Student: The target is a bacterial transcriptional regulator of the ArsR family: METQDAVPALAALAQSTRLNAFRALVQAGPDGMAQGELARCLDVQPATLSFHLQQLEQAGLVHGRRQSRHIYYAADYEGMRRLLAFLTEDCCGGRPEICGDLANHAAECAADDGDGSS

The starting nanobody, numbered sequentially along its chain, is: QVQLQQSGGGLVQAGGSLRLSCAASGRDFKLLDVGWFRQAPGKEREFVGGIARIIDFTTYADSVRGRFTISRDDAKATVYLQMNSLKPEDTAVYYCATEALDLFDYLGDDFDIWGQGTQVTVSS

The predicted pose of the binder on its target:
């Protein structure tokens, strides 16, 4: 992921409804939520949510799928991971005291696969 | 305060084209999300298309994708909706809307500033 990819993703998240929608979809898991259900949970008009979800989708942060007569949205976890990796990638390159705090938070969020296994 | 002034609607035959304008006063339009919505009689308001702040991401409802194009002119603080290949199903009142970029604790609906509405009628 390059700077030119990260700026649109950050701009898409820089709005309260888009941020809340993204967080709700992250919490809902890979199956996501129906768009109508998400609108009710966020107390947002469906048409307004449609705009925001499409902005997030164009930024690679969520994806929609049609299932029956409903549209479901789910977080793009790979997109999320690539953005987080980009934001933290250079923090340890010569300044361990700075990267230590950021790297520790990223490791905690990413789970303890390496620690627990070894 | 941001105010939106719409223009450009009217009656057109199927297959024709119209260009709607949404002009803002008092704000840098580049800093605003702008959405286009429409409401046909007896139906709920639906999203048509929008343009995101700063980066000019444009998005469109499936029903209009490839026929409608949104553009922004920052010097004129204006967003345009170019509607091509119009169908009778496109008949509706069209609204542009934006959010207040206020410094207040803003907790209401995102789109709280709406244009007055422009009737578009597509005849056979």
């Amino acid at each position: 992921m390059e700077t030119q990819d990260a700026v649109p993703a950050l701009a898409a998240l820089a709005q309260s409804t888009r941020l809340n929608a993204f967080r709700a979809l992250v919490q809902a898991g890979p199956d996501g939520m129906a768009q109508g259900e998400l609108a009710r949970c966020l107390d947002v008009q469906p048409a307004t949510l449609s705009f925001h979800l499409q902005q997030l989708e164009q930024a690679g942060l969520v994806h929609g799928r049609r299932q029956s007569r409903h549209i479901y949205y789910a977080a793009d976890y790979e997109g999320m991971r690539r953005l987080l990796a980009f934001l933290t990638e250079d923090c340890c390159g010569g300044r361990p005291e700075i990267c230590g705090d950021l790297a520790n938070h990223a490791a905690e969020c990413a789970a303890d696969d390496g620690d627990g296994s070894s | 305060q941001v105010q939106l002034q719409q223009s450009g609607g009217g009656l057109v035959q199927a297959g024709g084209s119209l260009r709607l304008s949404c002009a803002a006063s008092g704000r840098d339009f580049k800093l605003l999300d702008v959405g286009w919505f429409r409401q046909a009689p007896g139906k709920e308001r639906e999203f048509v298309g929008g343009i995101a702040r700063i980066i000019d991401f444009t998005t469109y409802a499936d029903s209009v994708r490839g026929r409608f194009t949104i553009s922004r002119d920052d010097a004129k603080a204006t967003v345009y909706l170019q509607m091509n290949s119009l169908k009778p199903e496109d008949t509706a009142v069209y609204y542009c809307a934006t959010e207040a970029l206020d410094l207040f604790d803003y907790l209401g609906d995102d789109f709280d500033i709406w244009g007055q509405g422009t009737q578009v009628t597509v005849s056979s």

Tutor: All structures and binding changes here come from computational predictions for each variant, not from measurements.

Student: What does the binder mutation T59L do?

Tutor: T59, in CDR2, lies against target Q54, Q55 and Q58 and hydrogen-bonds to Q55. With leucine, predicted binding is weaker, and the candidate cannot be placed reliably. These glutamines may suit a small polar side chain better than a larger, greasy one. T59 stays.

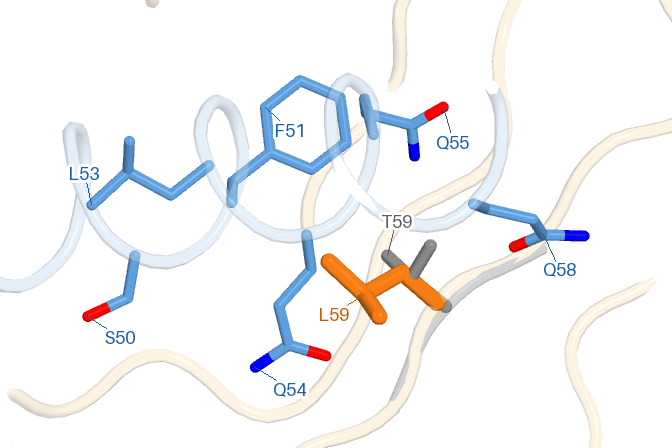
T59L is overlaid on the earlier pose near target Q54, Q55 and Q58, with the old side chain gray, the new one orange and target residues blue. In every panel, a dashed line is a polar contact in that particular model; only those that persist from model to model count as bonds in the text.

Student: What about I54L, in the same loop?

Tutor: Binder I54 has no steady contact with the target, and the predicted effect is neutral. Leucine grazes target A11, while binder D110 stops resting against target H52. Exchanging similar side chains at the margin probably matters little. The starting sequence remains the best design so far.

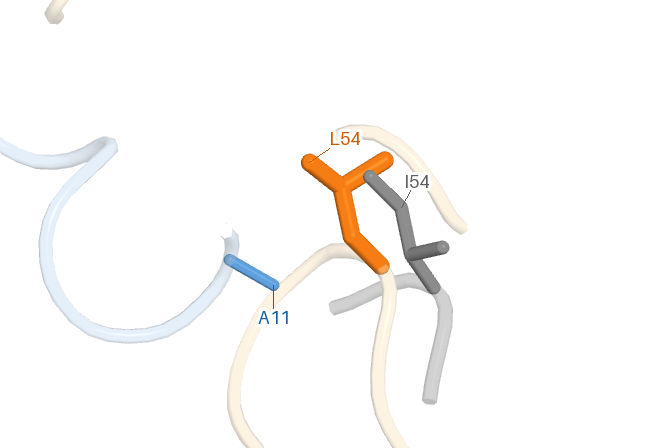
I54L is shown beside target A11.

Student: How does D33Q fare in CDR1?

Tutor: Binder D33 forms a salt bridge with target R18 and sits against target F51. The mutation is computed to be strongly unfavorable, leaving no dependable pose. Glutamine is polar but uncharged, so the likely cost is the lost charge pairing with that arginine. D33 is retained.

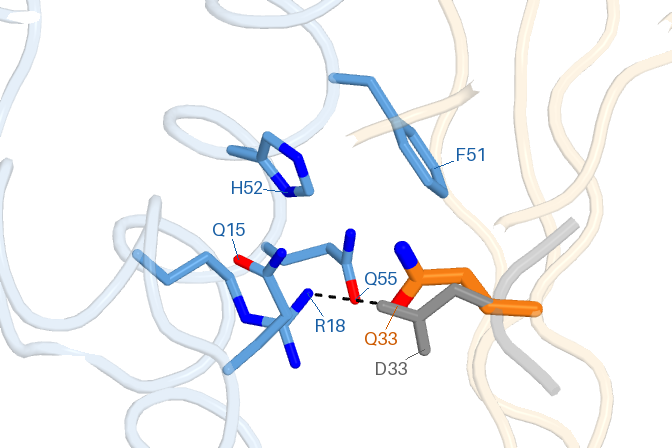
D33Q is shown with target Q15, R18, F51, H52 and Q55.

Student: What happens when G50L and F57Y come together?

Tutor: Both are in CDR2, where G50 lightly touches target F51 and Q55, and F57 rests on target P8, Q58 and A59. Predicted binding is much weaker, with no convincing arrangement of the complex. Leucine may crowd a spot where glycine fits, or the tyrosine hydroxyl may be poorly accommodated. Their effects cannot be separated, and both are dropped.

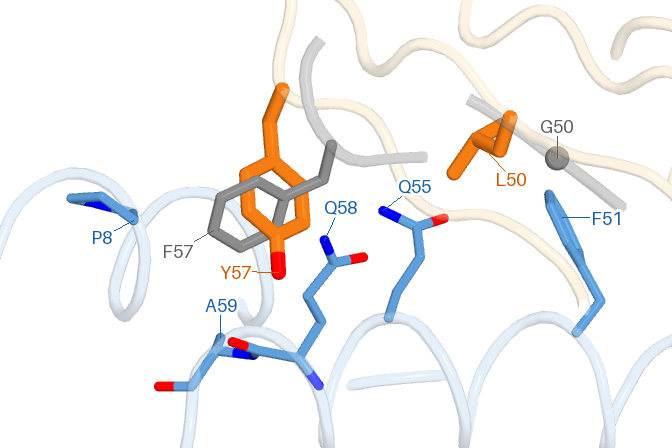
G50L and F57Y appear with target P8, F51, Q55, Q58 and A59.

Student: And Y106D, in CDR3?

Tutor: Binder Y106 makes no consistent target contact. The predicted effect is positive, making this candidate the best design so far. Aspartate just reaches target S16, and binder T59 shifts its packing from target Q55 to F51. An acid might suit the region around target R18, but no salt bridge appears, so the contacts do not really explain the gain.

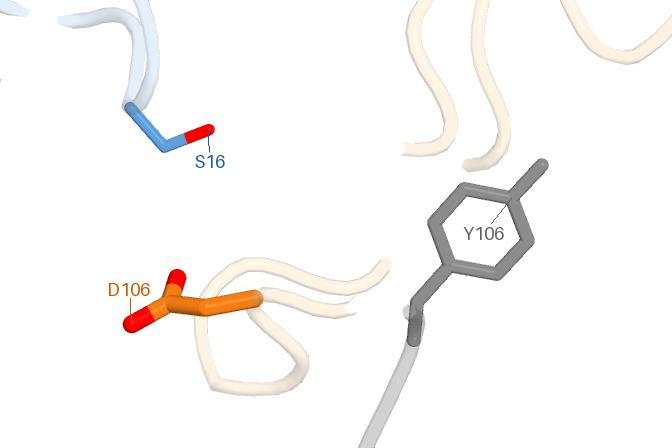
Y106D is shown near target S16, with the old binder overlaid on the new pose.

Student: With D106 in place, what do A52D and D110E do?

Tutor: A52, in CDR2, sits against target Q55. D110, in CDR3, hydrogen-bonds to target Q15 and T17 and leans on T48. The pair is computed to be highly unfavorable, and no trustworthy pose emerges. A new charge in a tight space could be responsible, as could a longer acid overshooting its partners. Neither mutation is kept.

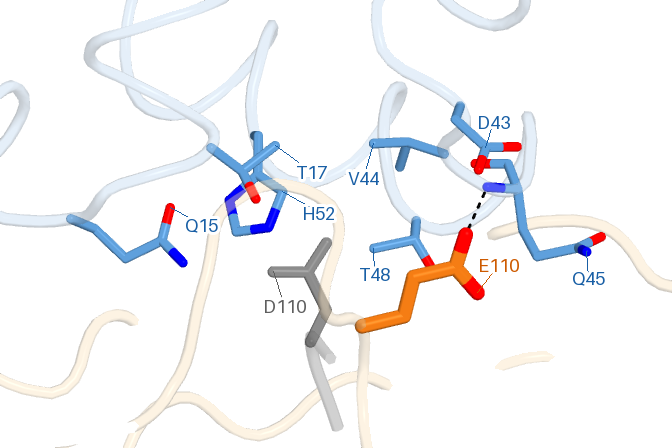
D110E is shown among target residues including Q15, T17, T48 and H52.

Student: What about D110Y alone?

Tutor: It replaces the same aspartate, with its hydrogen bonds to target Q15 and T17. The predicted effect is strongly negative, and the binder's placement becomes uncertain. This time position 110 is isolated, suggesting that this polar patch suits a short carboxylate far better than a bulky ring. D110 stays.

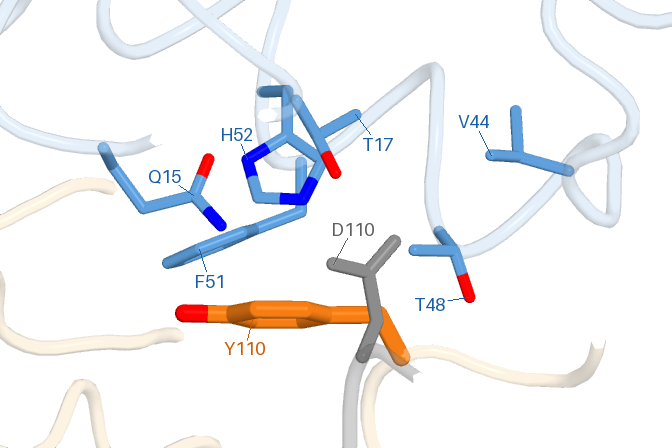
D110Y appears with target Q15, T17, V44, T48, F51 and H52.

Student: And at the neighboring position, F111N?

Tutor: Binder F111 nestles against target T48 and F51. With asparagine, predicted binding is far weaker, and there is no reliable structure to inspect. A small amide probably cannot replace the ring's broad nonpolar contact, so phenylalanine remains.

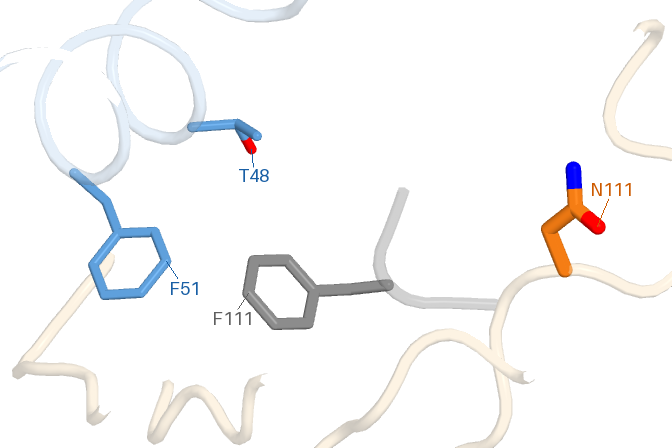
F111N is overlaid on the earlier pose beside target T48 and F51.

Student: How does the candidate with A52G and D109G compare?

Tutor: Binder A52 rests on target Q55, while D109, in CDR3, has no steady partner. The combination is computed to be favorable and joins Y106D in the best design so far. G52 only brushes target F51 and Q55, and G109 still lacks a stable contact, so the contacts offer little explanation. Extra room, backbone freedom or removal of a charge might help, but neither mutation can be credited alone.

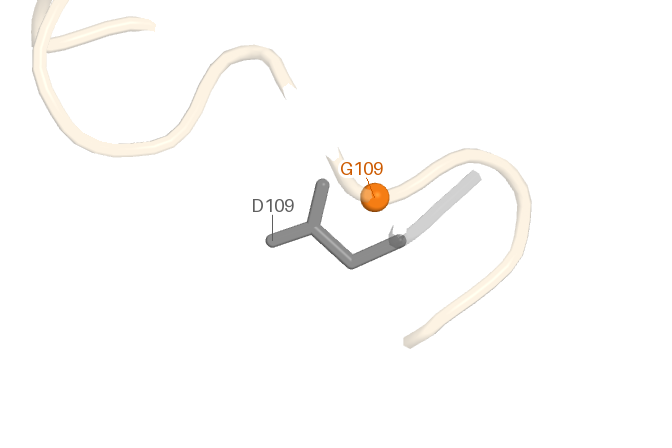
D109G is shown with no target residue close enough to draw.

Student: What does F57G do to that design?

Tutor: Binder F57 lies against target P8, Q58 and A59, and its backbone hydrogen-bonds to target Q55. The predicted effect is negative. Glycine makes only glancing contact with target Q55 and Q58, and the hydrogen bond is gone. Removing the whole side chain probably costs packing and loosens the loop, so the mutation is discarded.

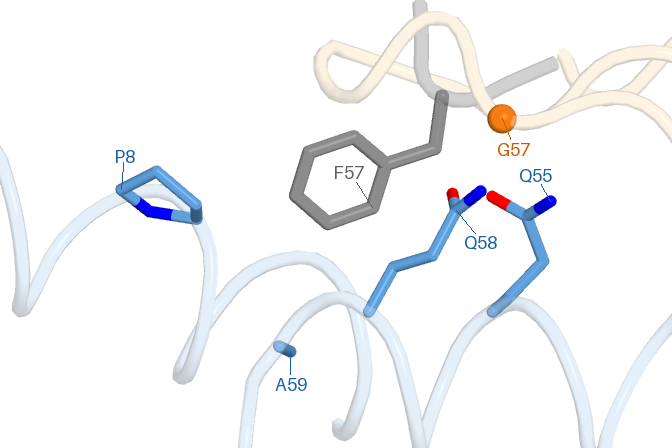
F57G appears with target P8, Q55, Q58 and A59.

Student: What about I55Y together with G108Q?

Tutor: I55, in CDR2, sits on target P8, and G108, in CDR3, skims target S16. Predicted binding is weaker. Y55 spreads across target V7, P8 and A11, while Q108 still only skims S16. However, binder R53 loses its hydrogen bond to the target A14 backbone and its packing on Q15, and binder T58 loses its backbone hydrogen bond to target Q58. The larger ring may displace CDR2, though a cost from Q108 cannot be excluded. Neither is carried forward.

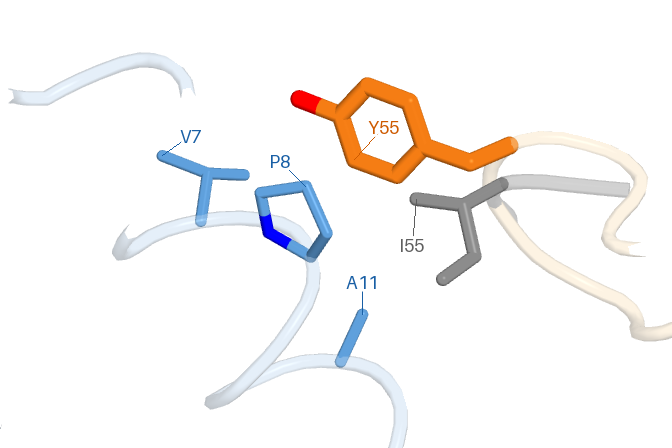
I55Y is shown with target V7, P8 and A11.

Student: How does T59Q turn out?

Tutor: Binder T59 now contacts target F51 and Q54 and hydrogen-bonds to Q55. The mutation is computed to be unfavorable. Glutamine keeps that packing but hydrogen-bonds to target S50 and the F51 backbone, and the pose shifts. Binder F57 moves onto target F51, Q54 and Q55, giving up P8, A59 and its backbone bond to Q55. Taken with T59L, this suggests that a longer side chain fits poorly here, polar or not. Threonine stays.

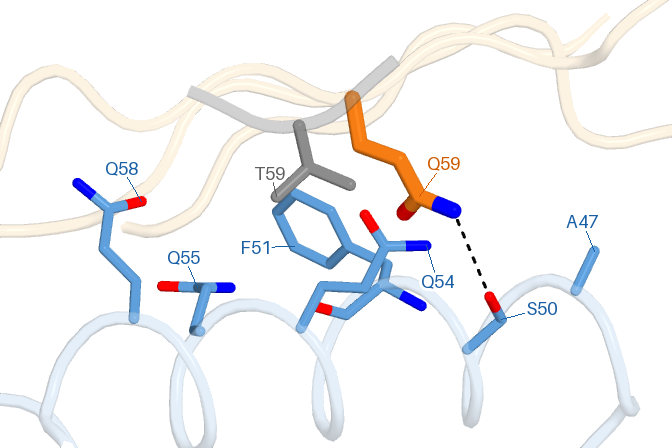
T59Q appears among target residues including S50, F51, Q54 and Q55.

Student: And F57T?

Tutor: In the best design so far, F57 still covers target P8, Q58 and A59, with its backbone bonded to Q55. With threonine, predicted binding is stronger, and the mutation is kept. T57 preserves that bond and the Q58 packing. Binder framework residues F37 and F47 gain contacts with target T48 and S50, respectively, although binder T58 loses its backbone bond to target Q58. Threonine may let the framework settle closer while supporting the loop in a way glycine cannot.

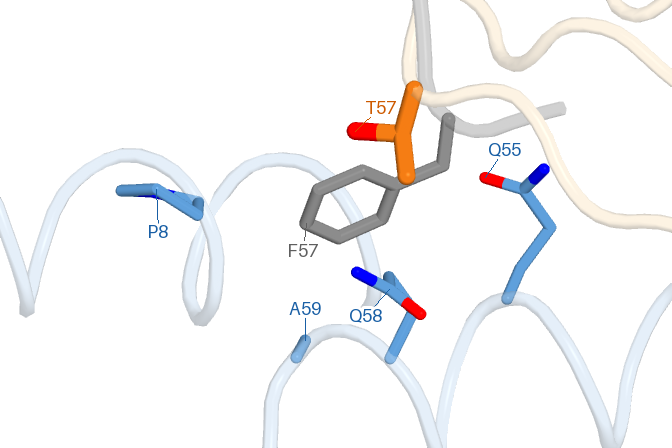
F57T is shown with target P8, Q55, Q58 and A59.

Student: What does L107Y do in CDR3?

Tutor: Binder L107 has no lasting target contact, and predicted binding is essentially unchanged. Tyrosine grazes target S16, and binder D110 gains a hydrogen bond to target T48. The position is probably too peripheral for the ring to matter, and leucine stays.

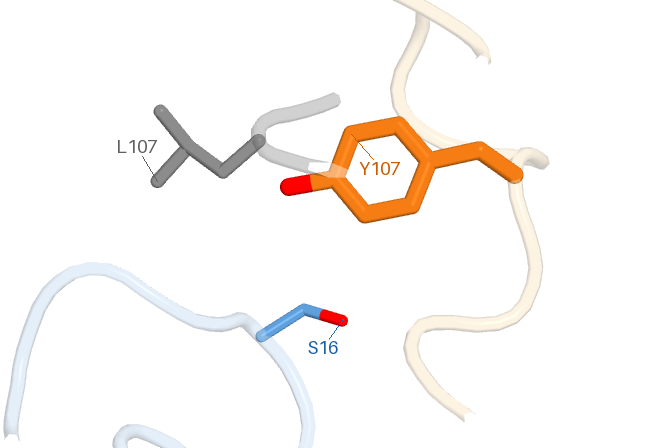
L107Y appears near target S16, with the old binder overlaid on the new pose.

Student: And G108L?

Tutor: Binder G108 is only just in contact with target S16. The mutation is computed to be neutral and is not adopted. Leucine touches S16 just as lightly, while binder R53 gains packing against target A14. The added bulk seems to find little surface to cover.

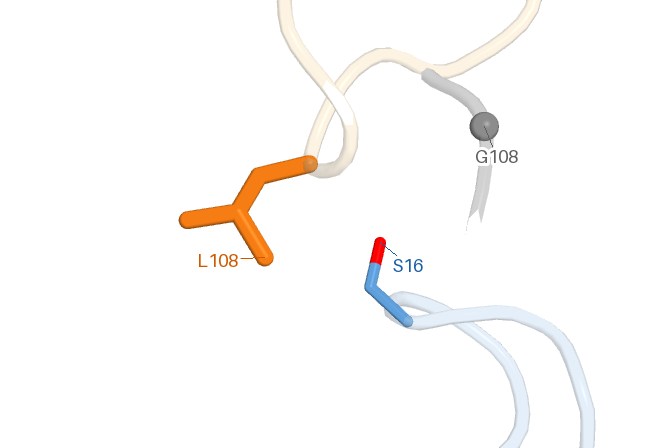
G108L is shown near target S16, with the old binder overlaid on the new pose.

Student: What does I54L do in this background?

Tutor: Binder I54 now rests against target A11. The predicted effect is again neutral, so isoleucine remains. Leucine keeps that contact, and binder D110 gains a hydrogen bond to target T48. Either aliphatic side chain seems able to cover the small alanine.

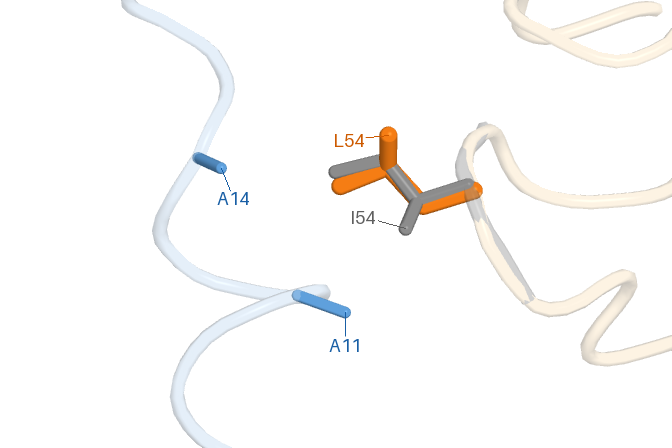
I54L appears with target A11 and A14.

Student: Which design comes out best overall?

Tutor: It carries A52G, F57T, Y106D and D109G: QVQLQQSGGGLVQAGGSLRLSCAASGRDFKLLDVGWFRQAPGKEREFVGGIGRIIDTTTYADSVRGRFTISRDDAKATVYLQMNSLKPEDTAVYYCATEALDLFDDLGGDFDIWGQGTQVTVSS

Its predicted binding is much stronger than that of the starting design, though confidence in the modelled interface is only moderate.

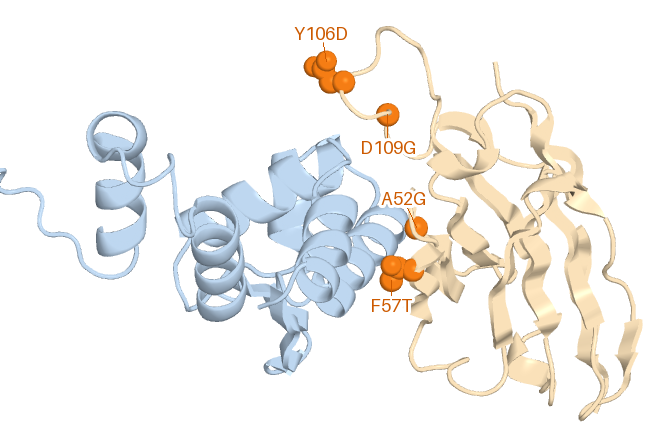
The whole final complex shows the target in pale blue and the binder in pale orange, with side chains that differ from the start as orange spheres.

Student: So what does this target want from a binder?

Tutor: The predictions favor short acids beside an aromatic patch. Binder D33 pairs with target R18, and binder D110 hydrogen-bonds within the target's Q15, T17 and H52 patch, to H52 in the final design. Binder F111 covers target T48 and F51. Replacing any of these three binder residues is computed to be very costly. Framework F37, F47 and W114 add aromatic contacts along the target helix from A47 to Q54, although no candidate tests them.

In CDR2, the predictions favor compact threonines at 57 and 59 against the target's glutamines, while isoleucines at 54 and 55 cover target A11 and P8. They also favor aspartate at binder position 106 and glycines at 52 and 109 as a pair, for less clear reasons.

They argue against lengthening binder residue 59 or stripping 57 down to glycine. Bulk at 50 or 55 and charge at 52 are suspect too, though seen only in paired mutations. Enlarging the peripheral binder residues 107 and 108 brings no predicted gain.